Designing a minibinder against a bacterial ester cyclase

Target, a bacterial ester cyclase: MEPTEANKLVVQAYVKAFNQGDMQALRTIFAPDALVYGVLGWGSMEQVIPVWQELHNAFNIQLEVESIIAEGDEVAVRYTERGQSIGSFRGSAITDKTYEIVAMEHFVVRDGQVQRRWGARDSAAQFRQMGLSLG

Starting minibinder, 90 residues: MKSTEFTQEELEEIAKFMSEKIEELVKEVEKIVEEIGKDNKEAKEYLKHVKKAYKKVKKGEVVEDIINAAVIVRAALNNLRRLLKKLEEQ

Co-folded model of the target and the binder:
Amino acid sequence: MEPTEANKLVVQAYVKAFNQGDMQALRTIFAPDALVYGVLGWGSMEQVIPVWQELHNAFNIQLEVESIIAEGDEVAVRYTERGQSIGSFRGSAITDKTYEIVAMEHFVVRDGQVQRRWGARDSAAQFRQMGLSLG
Amino acid sequence: MKSTEFTQEELEEIAKFMSEKIEELVKEVEKIVEEIGKDNKEAKEYLKHVKKAYKKVKKGEVVEDIINAAVIVRAALNNLRRLLKKLEEQ
Repeated sequence: MEPTEANKLVVQAYVKAFNQGDMQALRTIFAPDALVYGVLGWGSMEQVIPVWQELHNAFNIQLEVESIIAEGDEVAVRYTERGQSIGSFRGSAITDKTYEIVAMEHFVVRDGQVQRRWGARDSAAQFRQMGLSLG
Repeated sequence: MKSTEFTQEELEEIAKFMSEKIEELVKEVEKIVEEIGKDNKEAKEYLKHVKKAYKKVKKGEVVEDIINAAVIVRAALNNLRRLLKKLEEQ
């Protein structure tokens, strides 16, 4: 199997684990010393896993892959991201309103595990659609 | 797997290959956990995760689940190799 194709499969396993809220799978798919950029900035796996759990509890975030490309160690993905305000995140209100936005992630995959991941999404649109204040 | 470049036929071929490979990887995981020692909590957790993933393969689950299980098993094996190396350096 070509390395770029294998790297895409690692990222697809990440997406499935993320959509399932499977933190054990997420911890395994990422290398122990991976660095992750997300909603609170850079973090280690120890710092990020609780944040991902809180996000899932609050919004039940679901990622649908629209496009996935790979070259070398890198994989880039464009998603339709959906969720619903069903719990509080960092003190947010709970409105039961849904959202649908574009999300982007970029990965460095090495030796069958994610070594670095960047996530970007329009939090302003997300919160606006759910009727939440950005503060 | 949605939105991959793989056709359904290609996914089935990958899953067949990975089913054969997974058994070899699981044996290697068991060997490394034995070498580390069964009272190591981290090694026990990786073994438990690997066994759960392998059970899905043995059940003949859908192609996507087989491929995802193979990713998990390989990742856990890599983590166990790192753990063994770290313990040997202490």

All structures and effects described here were computed, with each design judged at its predicted interface, and none was measured.

Variant 1. S3A+E45N+V71I was predicted to bind worse than the starting sequence, which remained the parent. Val71, on binder helix 3, had rested against the target's Val10 and Ala13. Isoleucine, larger by a methyl group, kept these contacts and also reached Leu9. In the binder's N-terminal loop, Ala3 gave up the faint contacts of Ser3, while Asn45 on helix 2 only grazed the target's Gln24, as the glutamate had. The extra bulk at position 71 may have crowded a site that valine already filled, but the three mutations could not be separated.

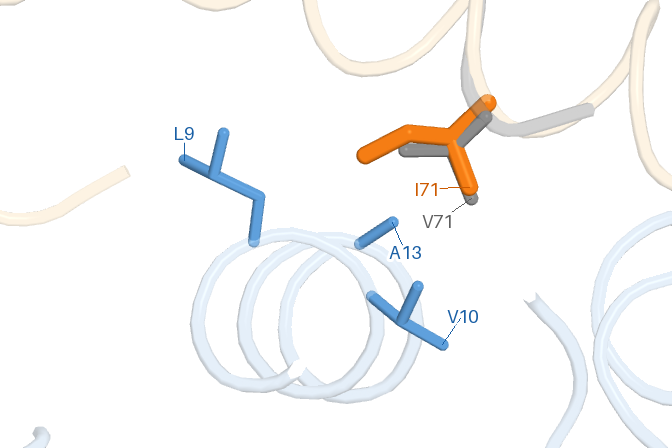
V71I beside the target's Leu9, Val10 and Ala13, with the old side chain in gray, the new one in orange and target residues in blue. In every panel, a dashed line is a polar contact in that particular model; the description keeps to bonds found in a majority of the models.

Variant 2. The single mutation I22P was predicted to be deleterious. Position 22 lies in binder helix 1, and neither residue there made a lasting contact with the target. Even so, the salt bridge from the binder's Arg74 to the target's Asp111 disappeared. Proline lacks the backbone amide hydrogen that a helix needs, so it probably disturbed the binder's fold and affected the interface from a distance.

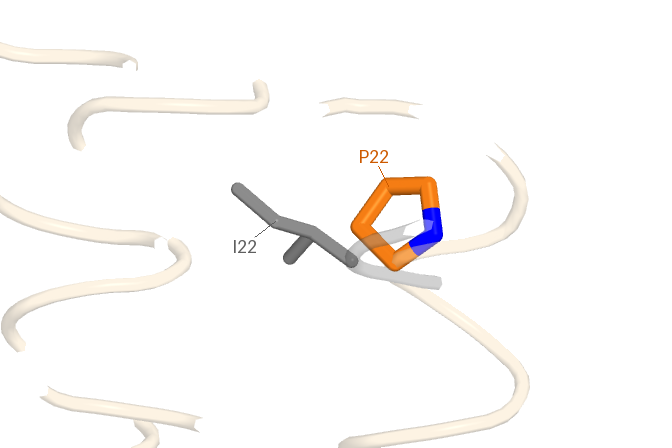
I22P, with no target residue near enough to be drawn.

Variant 3. K2E+N68K+R82E was predicted to bind far worse, and the binder could no longer be placed reliably on the target. In the parent sequence, Lys2 had been marginal, but Asn68 had lain against the target's Ala13, and Arg82 had touched Pro32 and hydrogen-bonded to Gln113. Glutamate cannot donate hydrogen bonds as arginine does, and a lysine at position 68 would bring positive charge near the target's Lys16. Either could have contributed, although the new contacts were too uncertain to tell.

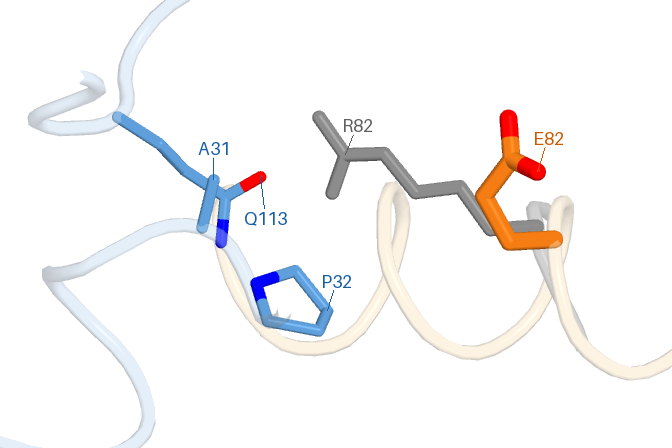
R82E laid onto the parent's pose, near the target's Ala31, Pro32 and Gln113.

Variant 4. On its own, A75T was predicted to be strongly deleterious and left no dependable model of the complex. Ala75, on binder helix 3, had nestled against the target's Thr28 and Gln113, with a backbone hydrogen bond to the latter. Such a bond requires the helix to come very close to the target. Threonine branches right beside the backbone, and there was probably no room for it.

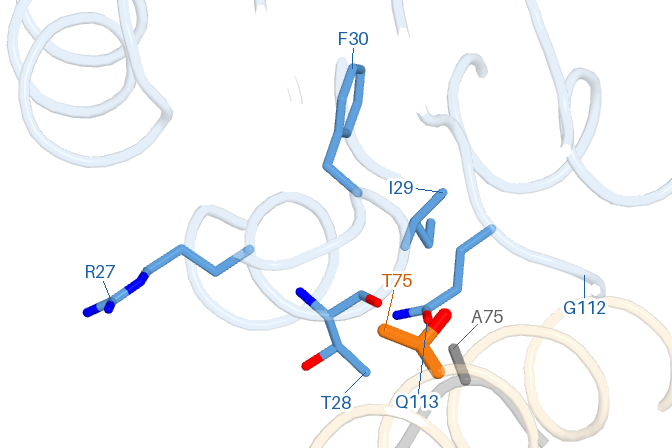
A75T laid onto the parent's pose, among the target's Arg27, Thr28, Ile29, Phe30, Gly112 and Gln113.

Variant 5. With I72P, predicted binding was far worse, and the binder's position again became uncertain. Ile72 had supplied a hydrophobic contact with Ala25 and Ile29 on a target helix. Proline offers less surface for that contact and would also tend to kink helix 3, which held most of the binder's interface residues. Both effects were plausible causes.

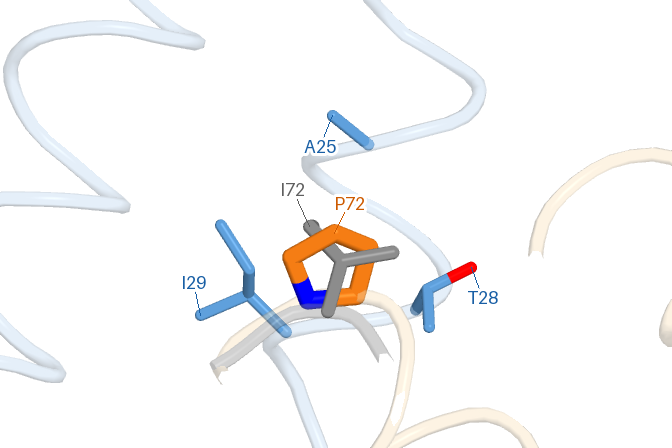
I72P laid onto the parent's pose, facing the target's Ala25, Thr28 and Ile29.

Variant 6. K2F+T4S was predicted to be neutral, so the parent sequence was kept. Both positions lie in the binder's N-terminal loop. Lys2 had only brushed the target's Val65, whereas Phe2 settled against Leu9 and Gln12. Ser4 lost the light contacts that Thr4 had made with the target's Gln12 and Ile68. The gain and loss may have cancelled, or contacts from this probably flexible end may have counted for little.

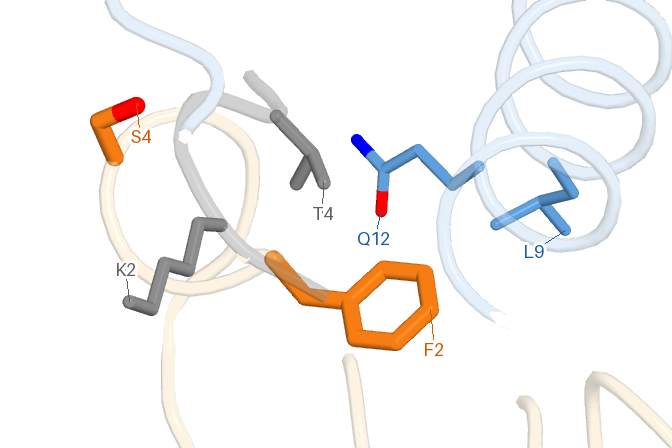
K2F+T4S near the target's Leu9 and Gln12, with the old binder laid onto the new pose.

Variant 7. E45T+D65E+R74I was predicted to bind much worse than the parent sequence. The binder's Thr45 stayed at the fringe of the target's Gln24, and Glu65 preserved the salt bridge that Asp65 had made with the target's Lys16. The clearest change was on helix 3 at position 74, where arginine had paired with the target's Asp111 and the uncharged isoleucine found no steady partner. That loss was the likeliest cause, though the longer acid at position 65 could also have carried a cost.

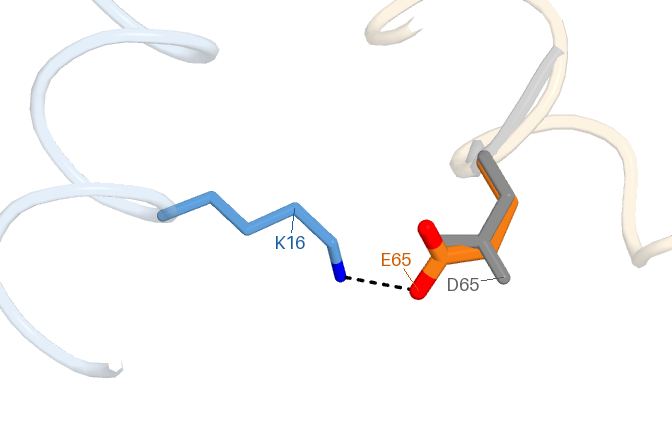
D65E next to the target's Lys16.

Variant 8. The pair M18R+H49Y was predicted to be highly deleterious. On binder helix 1, Arg18 skimmed the target's Met1 and Leu9 just as methionine had. On helix 2, His49 had contacted the target's Gln24, Ala25 and Thr28 and hydrogen-bonded to Thr28, but Tyr49 lost touch with that threonine. The binder's Ile72 also came away from Ala25 and Ile29, and its Arg74 from Asp111. The larger ring may have propped the binder away from the target, although the new charge at position 18 could have shared the blame.

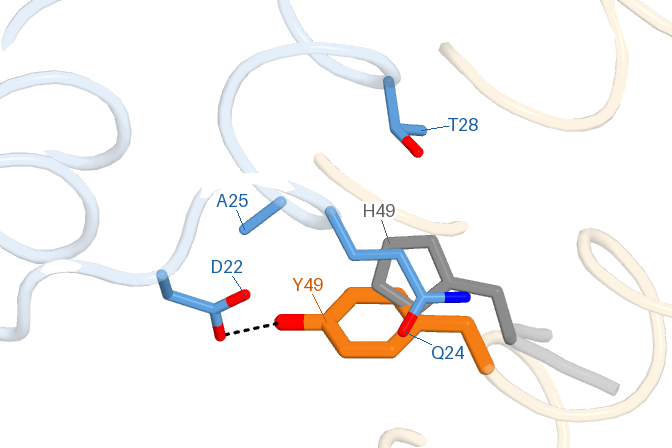
H49Y beside the target's Asp22, Gln24, Ala25 and Thr28.

Variant 9. N79Q was predicted to bind far worse, with no trustworthy placement of the binder. Asn79, on helix 3, had leaned on the target's Pro32 and hydrogen-bonded to Gln113. Glutamine carries the same amide on a chain just one methylene longer. That so conservative a change cost so much suggested that this site needed the amide at a precise distance from the backbone.

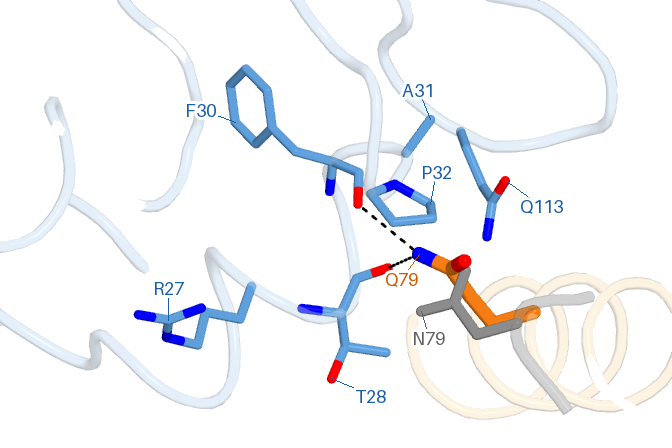
N79Q among the target's Arg27, Thr28, Phe30, Ala31, Pro32 and Gln113.

Variant 10. For S3E+I72L+A75G the predicted effect was neutral, and the mutations were not carried forward. The binder's Leu72 covered the target's Ala25 and Ile29 as isoleucine had, Gly75 kept the backbone hydrogen bond to Gln113 without alanine's side-chain contacts, and Glu3 remained peripheral. Elsewhere, the binder gained a salt bridge from Lys2 to the target's Glu64, a contact from Phe6 to Lys8, and a hydrogen bond from Asn79 to the Arg27 backbone. Against this, its His49 left Thr28 and its Asn68 left Ala13. These shifts apparently balanced, and in this combination both leucine and glycine were tolerated.

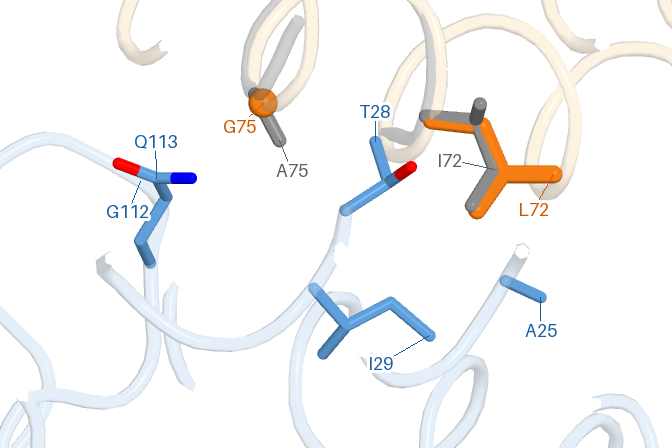
I72L+A75G facing the target's Ala25, Thr28, Ile29, Gly112 and Gln113.

Variant 11. E5R+D65A was predicted to be severely deleterious, and no reliable complex emerged. The binder's Glu5, in the N-terminal loop, had formed a salt bridge with the target's Lys8, despite lying close to the target's own Glu5. The binder's Asp65 had paired with Lys16. The variant removed both acids and put a positive charge near Lys8. Losing charge complementarity with this target helix was a reasonable explanation, though neither mutation was tested alone.

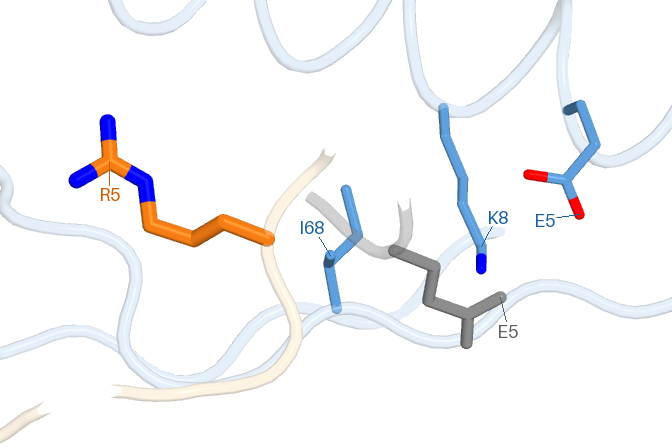
E5R laid onto the parent's pose, near the target's Glu5, Lys8 and Ile68.

Variant 12. Predicted binding was also far worse for M1F+E64Q+A75L, which could not be positioned with confidence. The binder's Met1 had rested on the target's Gln12, and Glu64 on helix 3 had been only loosely associated with Lys16. Leucine at position 75 had to fit where alanine had sat close against the target's Thr28 and Gln113. Since threonine alone had been so costly there, crowding by leucine was the leading suspect.

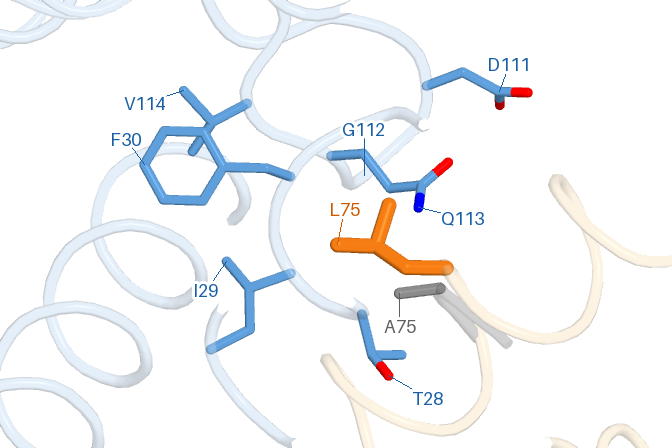
A75L laid onto the parent's pose, with the target's Thr28, Ile29, Phe30 and Asp111 to Val114.

Variant 13. A69G was predicted to bind better and became the new parent sequence. Position 69 lies in binder helix 3, but neither alanine nor glycine made a sustained contact with the target, so the contacts did not explain the gain. Glycine usually destabilizes a helix. Here, removing the methyl group may have let the helix settle a little differently, but that was only a guess.

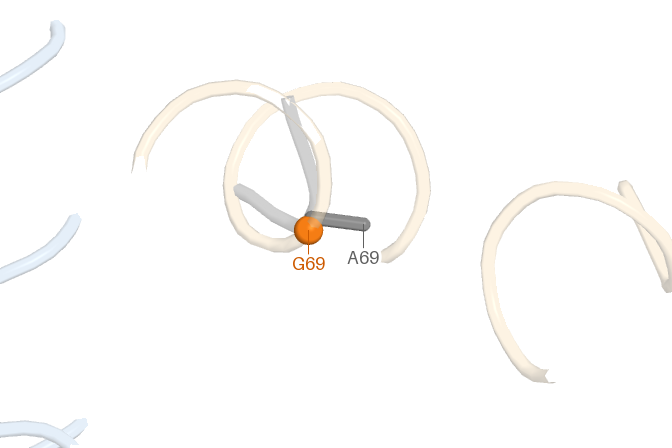
A69G, with no target residue within drawing range.

Variant 14. Added to the A69G parent, E45K+N68S was predicted to be beneficial, and both mutations were carried forward. The binder's Lys45 made no regular contact, giving up glutamate's slight touch on the target's Gln24. Asn68 had lain against the target's Ala13, whereas the smaller Ser68 contacted Lys16. The binder's Glu5 also reached the target's Ile68, while its His49 lost Ala25. A short side chain at position 68 may have let helix 3 sit more comfortably, in keeping with the poor outcome of the variant carrying lysine there. The charge reversal at position 45 could equally have helped.

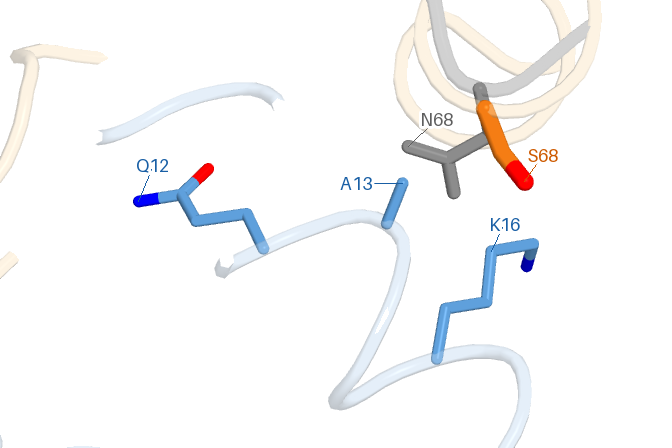
N68S beside the target's Gln12, Ala13 and Lys16.

Variant 15. H49V+A75G+R82Y was predicted to bind better than its parent and replaced it. The binder's Val49 gave up histidine's hydrogen bond to the target's Thr28 and made compact contacts with Gln24 and Ala25. Gly75 again kept the backbone bond to Gln113. Arg82 had hydrogen-bonded to Gln113, whereas Tyr82 lay against Pro32, a pairing that suits an aromatic ring. The binder also gained contacts from Tyr46 to the target's Arg27 and from Met1 to Gln12, while its Glu5 left Ile68 and moved near the like-charged target Glu5. Smaller residues at positions 49 and 75 may have allowed a closer fit, but no single mutation could take the credit.

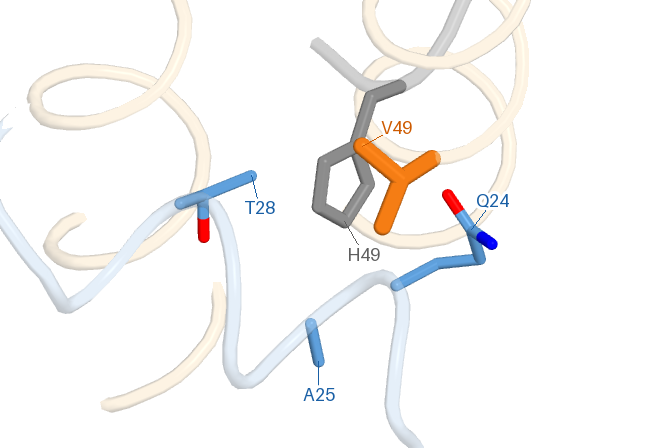
H49V facing the target's Gln24, Ala25 and Thr28.

Variant 16. V49Y was predicted to bind worse, and the parent sequence kept its valine. The binder's Tyr49 retained the target's Gln24 and Ala25 and added a contact and a hydrogen bond with Asp22. However, the binder lost Lys52's salt bridge to that same aspartate, Tyr46's contact with Arg27, and Asn79's hydrogen bond to the Phe30 backbone. As in variant 8, tyrosine here came with losses elsewhere, suggesting that its bulk displaced its neighbors. A new hydrogen bond has to be weighed against whatever it disrupts.

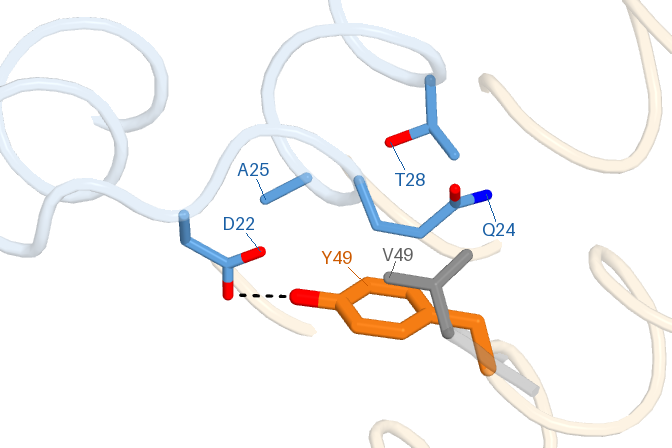
V49Y beside the target's Asp22, Gln24, Ala25 and Thr28.

The best design overall was variant 15, which carried E45K+H49V+N68S+A69G+A75G+R82Y relative to the start. It was predicted to bind far better than the starting minibinder, with a confidently modelled interface.

Final sequence: MKSTEFTQEELEEIAKFMSEKIEELVKEVEKIVEEIGKDNKEAKKYLKVVKKAYKKVKKGEVVEDIISGAVIVRGALNNLRYLLKKLEEQ

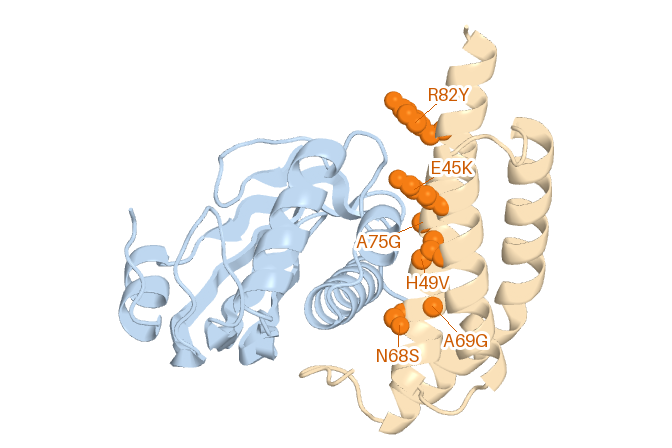
The whole final complex, with the target in pale blue, the binder in pale orange and the side chains that differ from the start as orange spheres.

Against this target, the predictions favored a binder whose helix 3 lay close to the surface. They favored alanine or glycine at binder position 75, with a backbone hydrogen bond to the target's Gln113, and asparagine at position 79, bonding to Gln113 and the backbone of Arg27 and Phe30. The binder's Asn78 added a bond to the Asp111 backbone. Hydrophobic contact came from Val71 against the target's Val10 and Ala13, from isoleucine or leucine at position 72 against Ala25, and from the binder's Phe6, Ile14 and Ile67 around Leu9. Glycine was preferred at position 69. Ser68, Val49 and Tyr82, the last against the target's Pro32, were favored only as parts of combinations.

At the edges, the best model paired the binder's Glu5 and Asp65 with the target's Lys8 and Lys16, and the binder's Lys52 with Asp22. Arg74 seemed worth keeping, although its salt bridge to Asp111 was not among the final contacts. The predictions disfavored proline in the binder's helices, anything larger than alanine at position 75, glutamine at 79, tyrosine at 49, and removing both acids that faced the target's lysines.